# Editing a minibinder against tRNA-specific adenosine deaminase

The target is tRNA-specific adenosine deaminase from Bacteroidota.

Target sequence: MATQEETDARYMRMALEEARAALQADEVPIGAIVVANGQVIGRGHNMTETLGDVTAHAEMLAITAATQTINGKYLTGATLYVTVEPCLMCAGAIAWSQLTRIVYGAPDPKRGYTSYLTPPAQIKPTEPEKTGKTAKAEESGKTKAAHPFHPKATITPGVLAEDCATLMRNFFRTKR

Starting binder: SETARLIALAQEALLAYMAFRIERAEKKNGGKNSKELKKAKKLIKEALEIVKKAEKTGDFDEFYDLQDELKKVWVKIFR

Here is the predicted structure of the unmutated complex.
Amino acid sequence: MATQEETDARYMRMALEEARAALQADEVPIGAIVVANGQVIGRGHNMTETLGDVTAHAEMLAITAATQTINGKYLTGATLYVTVEPCLMCAGAIAWSQLTRIVYGAPDPKRGYTSYLTPPAQIKPTEPEKTGKTAKAEESGKTKAAHPFHPKATITPGVLAEDCATLMRNFFRTKR
Amino acid sequence: SETARLIALAQEALLAYMAFRIERAEKKNGGKNSKELKKAKKLIKEALEIVKKAEKTGDFDEFYDLQDELKKVWVKIFR
Repeated sequence: MATQEETDARYMRMALEEARAALQADEVPIGAIVVANGQVIGRGHNMTETLGDVTAHAEMLAITAATQTINGKYLTGATLYVTVEPCLMCAGAIAWSQLTRIVYGAPDPKRGYTSYLTPPAQIKPTEPEKTGKTAKAEESGKTKAAHPFHPKATITPGVLAEDCATLMRNFFRTKR
Repeated sequence: SETARLIALAQEALLAYMAFRIERAEKKNGGKNSKELKKAKKLIKEALEIVKKAEKTGDFDEFYDLQDELKKVWVKIFR
């Protein structure tokens, strides 16, 4: 019986195969798949250069394919696996599609949706550094990172993150 | 809340993308689907207003209802 962690790694390797297909087409190597009931129902990879469309991101293409597979219905209960953290546009599409699990590999500090979170350091101590010793807060788990997806969606970051990031770094290194 | 802010930002980005697609479709379509295109433009404008309201209240129900209506029109335009 495979753990969720083992299952997620297996599917992320399939998303990486899509990313490698993008690489072979001289595209930024980002891949995505959508899985429902243990089956891949959609897949895509970055095609912004190939299609001449700056919005042709892996997630957008995988969601479109999955929606066609299920004849236009919402993707409730499905999981998205994407090799790089989604940007805001893709996050909007993910939310609209009602995906309930989002699994991603490498972070994207420049363009990922988490780059829009308010950093903890922005809560400035210049305000009344009152008593209220917050050290007592049972913080663990209380402060789940905010996300823009379906309210009951869960996010699993960092699956095969090094493999995903290496593919990106190798691509940009070879562009001379 | 932070969650409401992120939802609004993501949906505003998607709505901008959708508006771009509608404009391209209008220029390309030669008048075909003009009723659906006009309706999509109206719904996108309404959705932008409603998502900003929802950000303040934390209540996205009206936005989701409008989104369902927009999906029906979208599918007819880009099927």

All structures and binding effects here are computed rather than measured, and may be mistaken.

## Step 1: R5K and A13Q

With R5K and A13Q, the binder is predicted to bind much worse than its parent, the best design so far (here, the starting one). In the parent's first helix, Arg5 hydrogen-bonds to the target's Thr118 and Tyr116 backbone, while Ala13 rests against the target's Leu88 and Met89. Lysine offers fewer hydrogen-bond donors, and glutamine brings a polar group to a greasy patch. Either could matter, but the variant has no reliable pose to inspect.

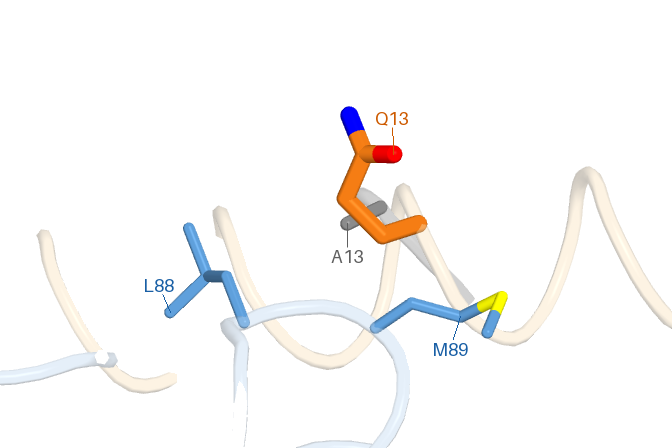
A13Q beside the target's Leu88 and Met89, with the old side chain gray, the new one orange and target residues blue. Only one of the repeated predictions is pictured each time, with dashes for its possible hydrogen bonds; the text counts only contacts that most of the models share.

## Step 2: A13M and Y17S

Together, A13M and Y17S are expected to hurt. Met13 keeps alanine's partners, but Ser17 reaches only the target's Thr55 and Met89, whereas tyrosine also covered Met60. The binder's Leu9 loses the target's Leu88 too. New hydrogen bonds form elsewhere, yet apparently cannot repay the lost nonpolar packing.

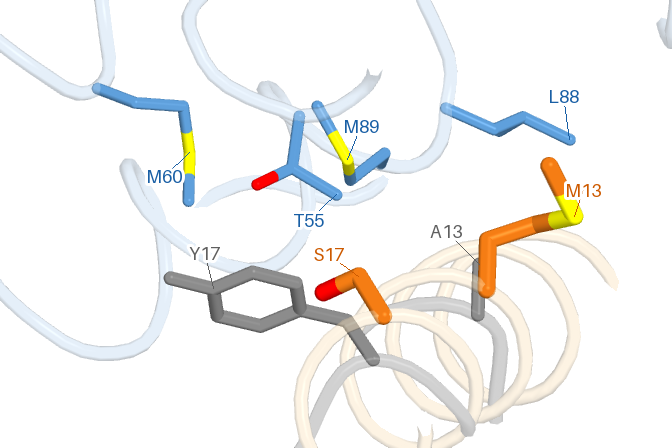
Y17S and A13M with the target's Thr55, Met60, Leu88 and Met89.

## Step 3: I7V, A13G and Q67N

Predicted binding is far weaker after I7V, A13G and Q67N. Each shortens a residue that meets the target: Ile7 at Pro148, Ala13 at Leu88 and Met89, and third-helix Gln67 at Trp96. Glycine also tends to destabilize helices. The variant cannot be placed with confidence, so these explanations remain guesses.

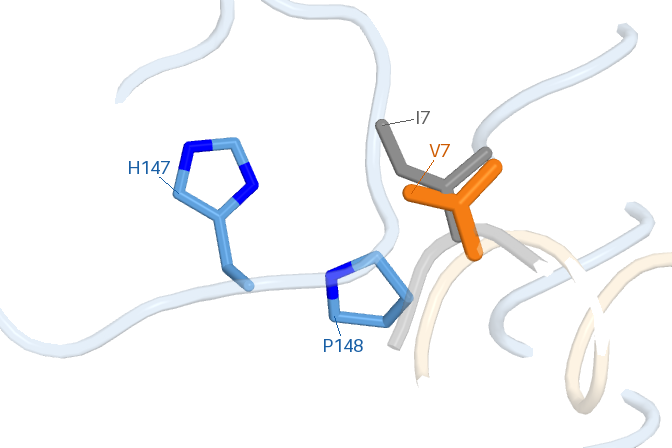
I7V near the target's His147 and Pro148.

## Step 4: E2D, L6D and A10L

The combination of E2D, L6D and A10L is predicted to bind much worse, and its position on the target is uncertain. The parent's Leu6 nestles among the target's Tyr116, Leu117, Ala146, His147 and Pro148, where burying aspartate's charge would probably be costly. Leucine may overfill Ala10's place against the target's Ala91 and Pro148, and Asp2 may fall short of Glu2's hydrogen bonds to the target's Thr118.

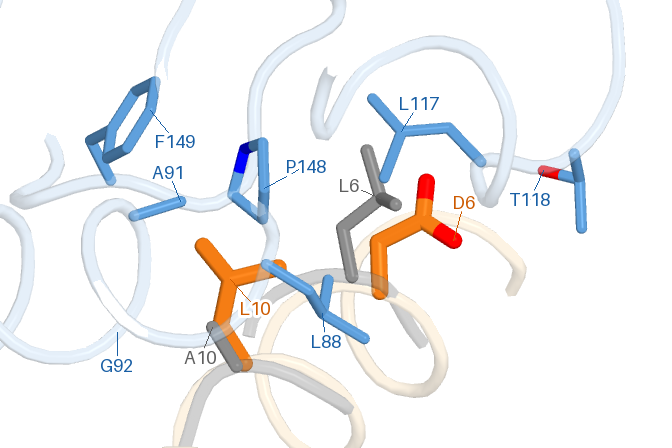
A10L and L6D amid target residues including Ala91, Leu117 and Pro148.

## Step 5: R5D, Q11V and A13V

R5D, Q11V and A13V are expected to hurt badly. No dependable pose emerges, but aspartate cannot donate Arg5's hydrogen bonds, nor can valine's side chain replace Gln11's bond to the target's Gly92 backbone. Branched valine also suits a helix less well than Ala13 does.

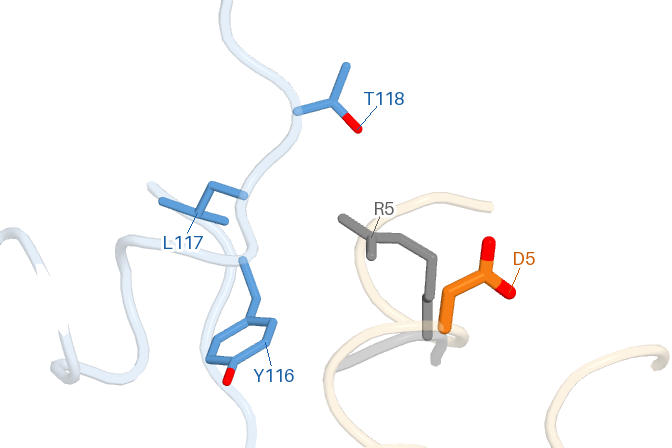
R5D by the target's Tyr116, Leu117 and Thr118, with the variant laid onto the parent's pose.

## Step 6: L6D, Q11E and D68H

With L6D, Q11E and D68H, predicted binding is far weaker and the docking is unresolved. Aspartate again replaces a well-surrounded leucine. Glutamate lacks the amide donor Gln11 offers the target's Gly92, and histidine may disturb Asp68's hydrogen bond to the target's Tyr74. L6D is a repeat suspect, though never tested alone.

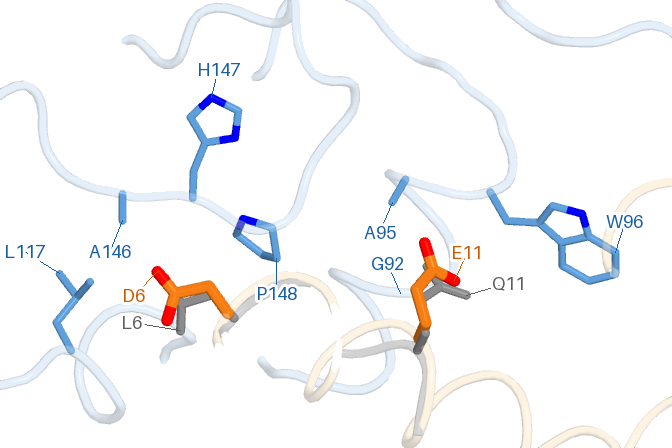
L6D and Q11E, overlaid on the parent's pose, near target residues including Gly92, Leu117 and Pro148.

## Step 7: L6M, A10F and Y17W

The binder carrying L6M, A10F and Y17W is predicted to bind far worse. All three stay largely nonpolar, so shape is the likelier problem. Phenylalanine in Ala10's small space could hold the helix away from the target's Ala91 and Pro148, although there is no trustworthy pose to confirm it.

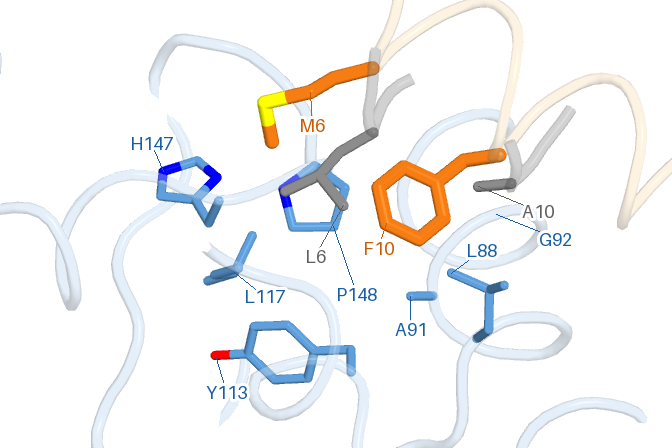
L6M and A10F among target residues including Ala91, Leu117, His147 and Pro148.

## Step 8: I7W and Y17L

I7W plus Y17L is expected to hurt greatly, leaving no convincing placement. Tryptophan may be too bulky where Ile7 meets the target's Pro148. Leucine may not reproduce the broad fit of Tyr17 across the target's Thr55, Met60 and Met89.

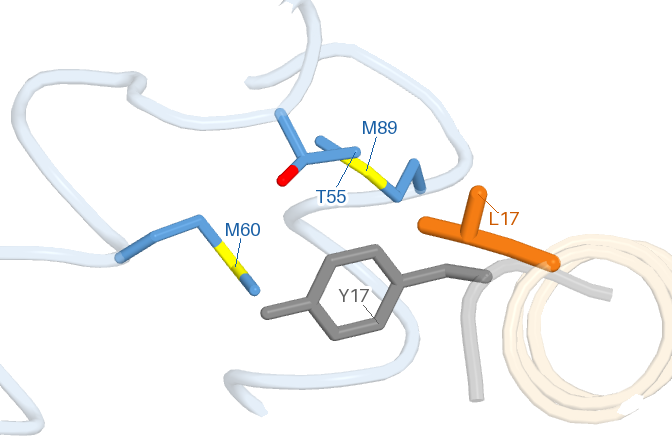
Y17L facing the target's Thr55, Met60 and Met89.

## Step 9: Q11F, L14F and K71S

Predicted binding is far stronger with Q11F, L14F and K71S, and this design becomes the parent. Phe11 trades a hydrogen bond to the target's Gly92 for packing against Ala95 and Trp96. Phe14 keeps leucine's contacts with the target's Gly92, Ala93 and Trp96 and adds Met60. Ser71 gives up lysine's contacts with the target's Gly72 and Tyr74, and hydrogen-bonds to Trp96 instead of just lying against it.

The binder's Leu15 and Phe63 now also meet Trp96, and its Gln67 bonds to that residue's backbone. Enclosing this large aromatic side chain plausibly explains the gain, though the credit cannot be divided among the edits.

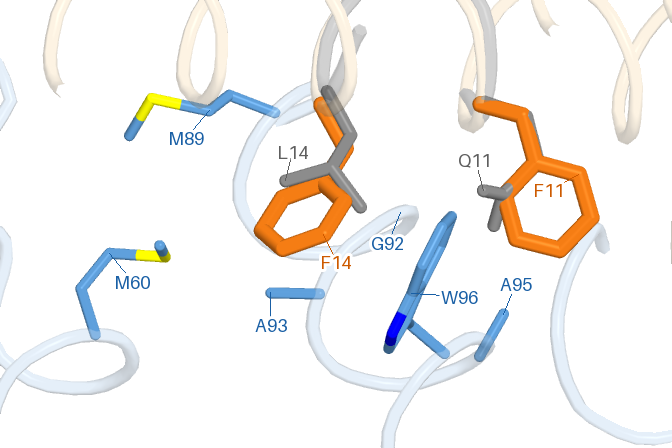
L14F and Q11F against target residues including Met60, Gly92, Ala95 and Trp96.

## Step 10: T3D, S34K and V75R

Adding T3D, S34K and V75R is expected to hurt. Thr3 only grazed the target's Ala146 and His147; Asp3 rests against the former and bonds to the latter's backbone. Position 34, in the second helix, has no lasting target contact either way. Arg75 leaves valine's partner, the target's Lys73, for Asn71 and Gly72. Meanwhile the binder's Arg79 loses its bond to the Gly72 backbone, and Leu15 loses Trp96, which may outweigh the gains.

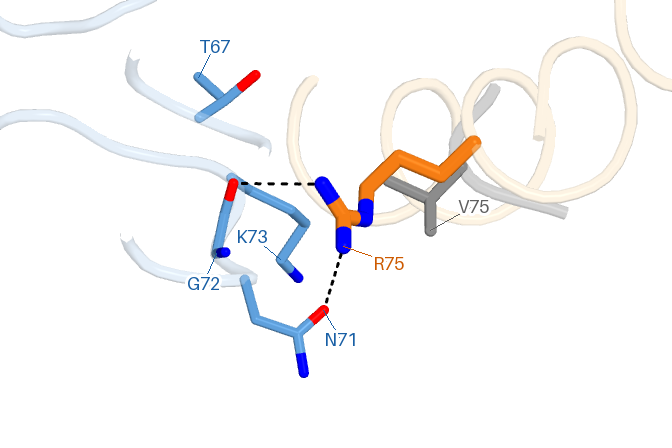
V75R beside the target's Thr67, Asn71, Gly72 and Lys73.

## Step 11: T3D and V75R

With just T3D and V75R, the binder is again predicted to bind worse, so S34K is not needed for the decline. Asp3 meets the target's Ala146, Arg75 bonds to the target's Asn71, and Arg79 again lets go of Gly72. The two arginines may be competing for one loop.

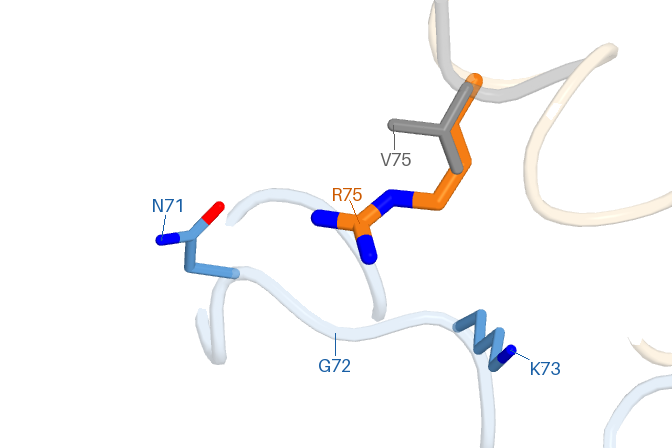
V75R at the target loop containing Asn71, Gly72 and Lys73.

## Step 12: T3D and L70I

Pairing T3D with L70I is expected to help, and both edits are carried forward. Asp3 sits more firmly against the target's Ala146 than threonine did, and the binder's Glu2 gains that contact too. Aspartate generally suits the start of a helix. Ile70 touches the target's Trp96 as leucine did, so the contacts do not reveal its contribution. The result points to V75R as the likely liability in the previous two steps.

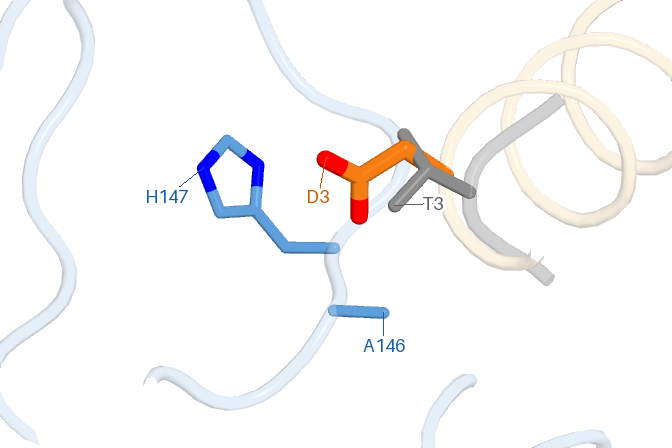
T3D next to the target's Ala146 and His147.

## Step 13: F20Y and V75R

F20Y with V75R gives weaker predicted binding. Phe20 only brushed the target's Asp53, whereas Tyr20 hydrogen-bonds to it and also meets Thr55. Arg75 reaches further than valine, bonding to the target's Asn71 and Gly72 backbone. However, the binder's Arg79 loses those very bonds, and Ser71 loses its bond to the target's Tyr74. Arg75 seems to displace existing interactions more than add to them.

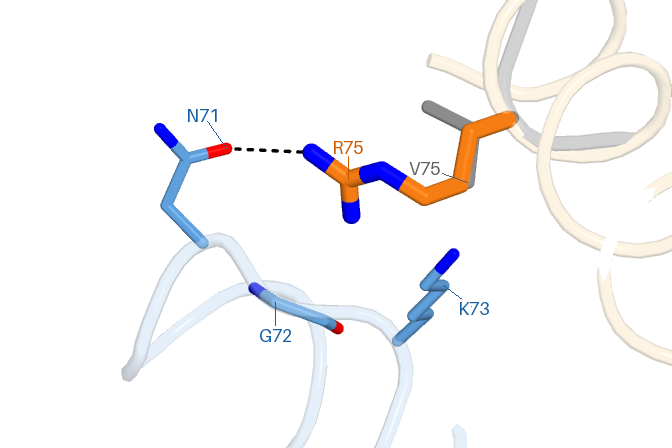
V75R alongside the target's Asn71, Gly72 and Lys73.

## Step 14: R24H and I70M

After R24H and I70M, the binder is predicted to bind much worse. The parent's Arg24 forms a salt bridge with the target's Asp53, but histidine, shorter and mostly neutral, makes no stable contact. Met70 still touches the target's Trp96, yet Leu15 slips off it, and Ser71 loses the target's Lys73 and Tyr74. Both the missing charge pair and the looser packing could contribute.

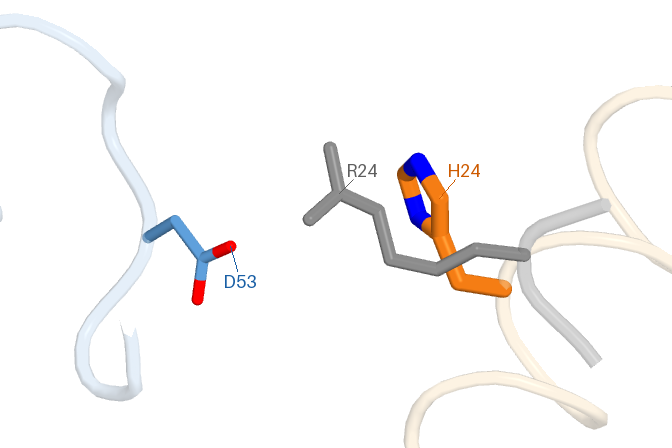
R24H opposite the target's Asp53.

## Step 15: A13K, Y17K and K72R

A13K, Y17K and K72R are expected to hurt severely. Lys13 adds the target's Tyr116 to alanine's partners but brings charge to Leu88 and Met89. Lys17 keeps the target's Thr55 and Met60 while losing Met89. Arg72 puts positive charge close to the target's Lys73, which the old lysine scarcely reached, and Arg24's salt bridge disappears. Poorly placed charges are a plausible cause.

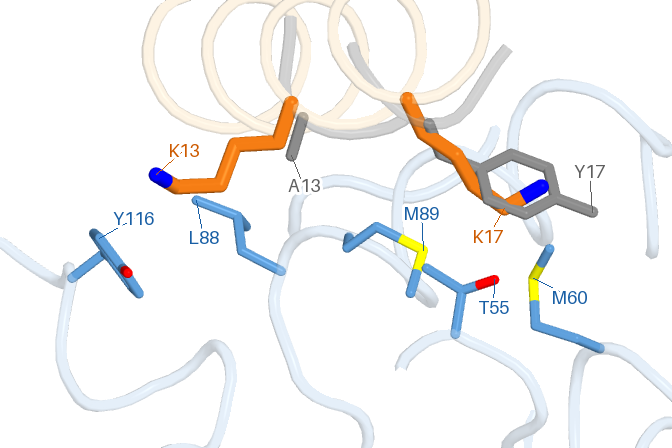
Y17K and A13K against the target's Thr55, Met60, Leu88, Met89 and Tyr116.

## The resulting design

The best design comes from step 12 and carries T3D, Q11F, L14F, L70I and K71S. It is predicted to bind far better than the starting binder, with a confidently modelled interface.

Final binder: SEDARLIALAFEAFLAYMAFRIERAEKKNGGKNSKELKKAKKLIKEALEIVKKAEKTGDFDEFYDLQDEISKVWVKIFR

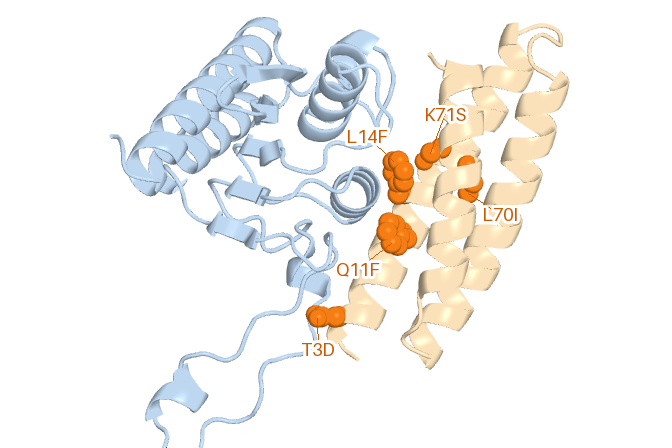
The whole final complex, with the target pale blue, the binder pale orange and side chains that differ from the start as orange spheres.

## What this target wants

The predictions favor surrounding the target's Trp96 with nonpolar side chains: the binder's Phe11, Phe14, Leu15, Met18, Phe63 and Ile70, supported by hydrogen bonds from Gln67 and Ser71. Along the first helix, they favor keeping aliphatic residues at 6, 7 and 9, small alanines at 10 and 13, and Tyr17 over the target's Met60 and Met89.

Polar residues secure the edges. The binder's Glu2 and Arg5 bond to the target's Thr118, Asp3 meets Ala146, Arg24 pairs with Asp53, Asp68 engages Lys73 and Tyr74, and Arg79 holds Asn71 and Gly72.

The predictions argue against charge at binder positions 6, 13 and 17, bulk at 10, loss of Arg24, and arginine at 72 or 75. Because every edit came with others, these preferences for individual positions remain inferences.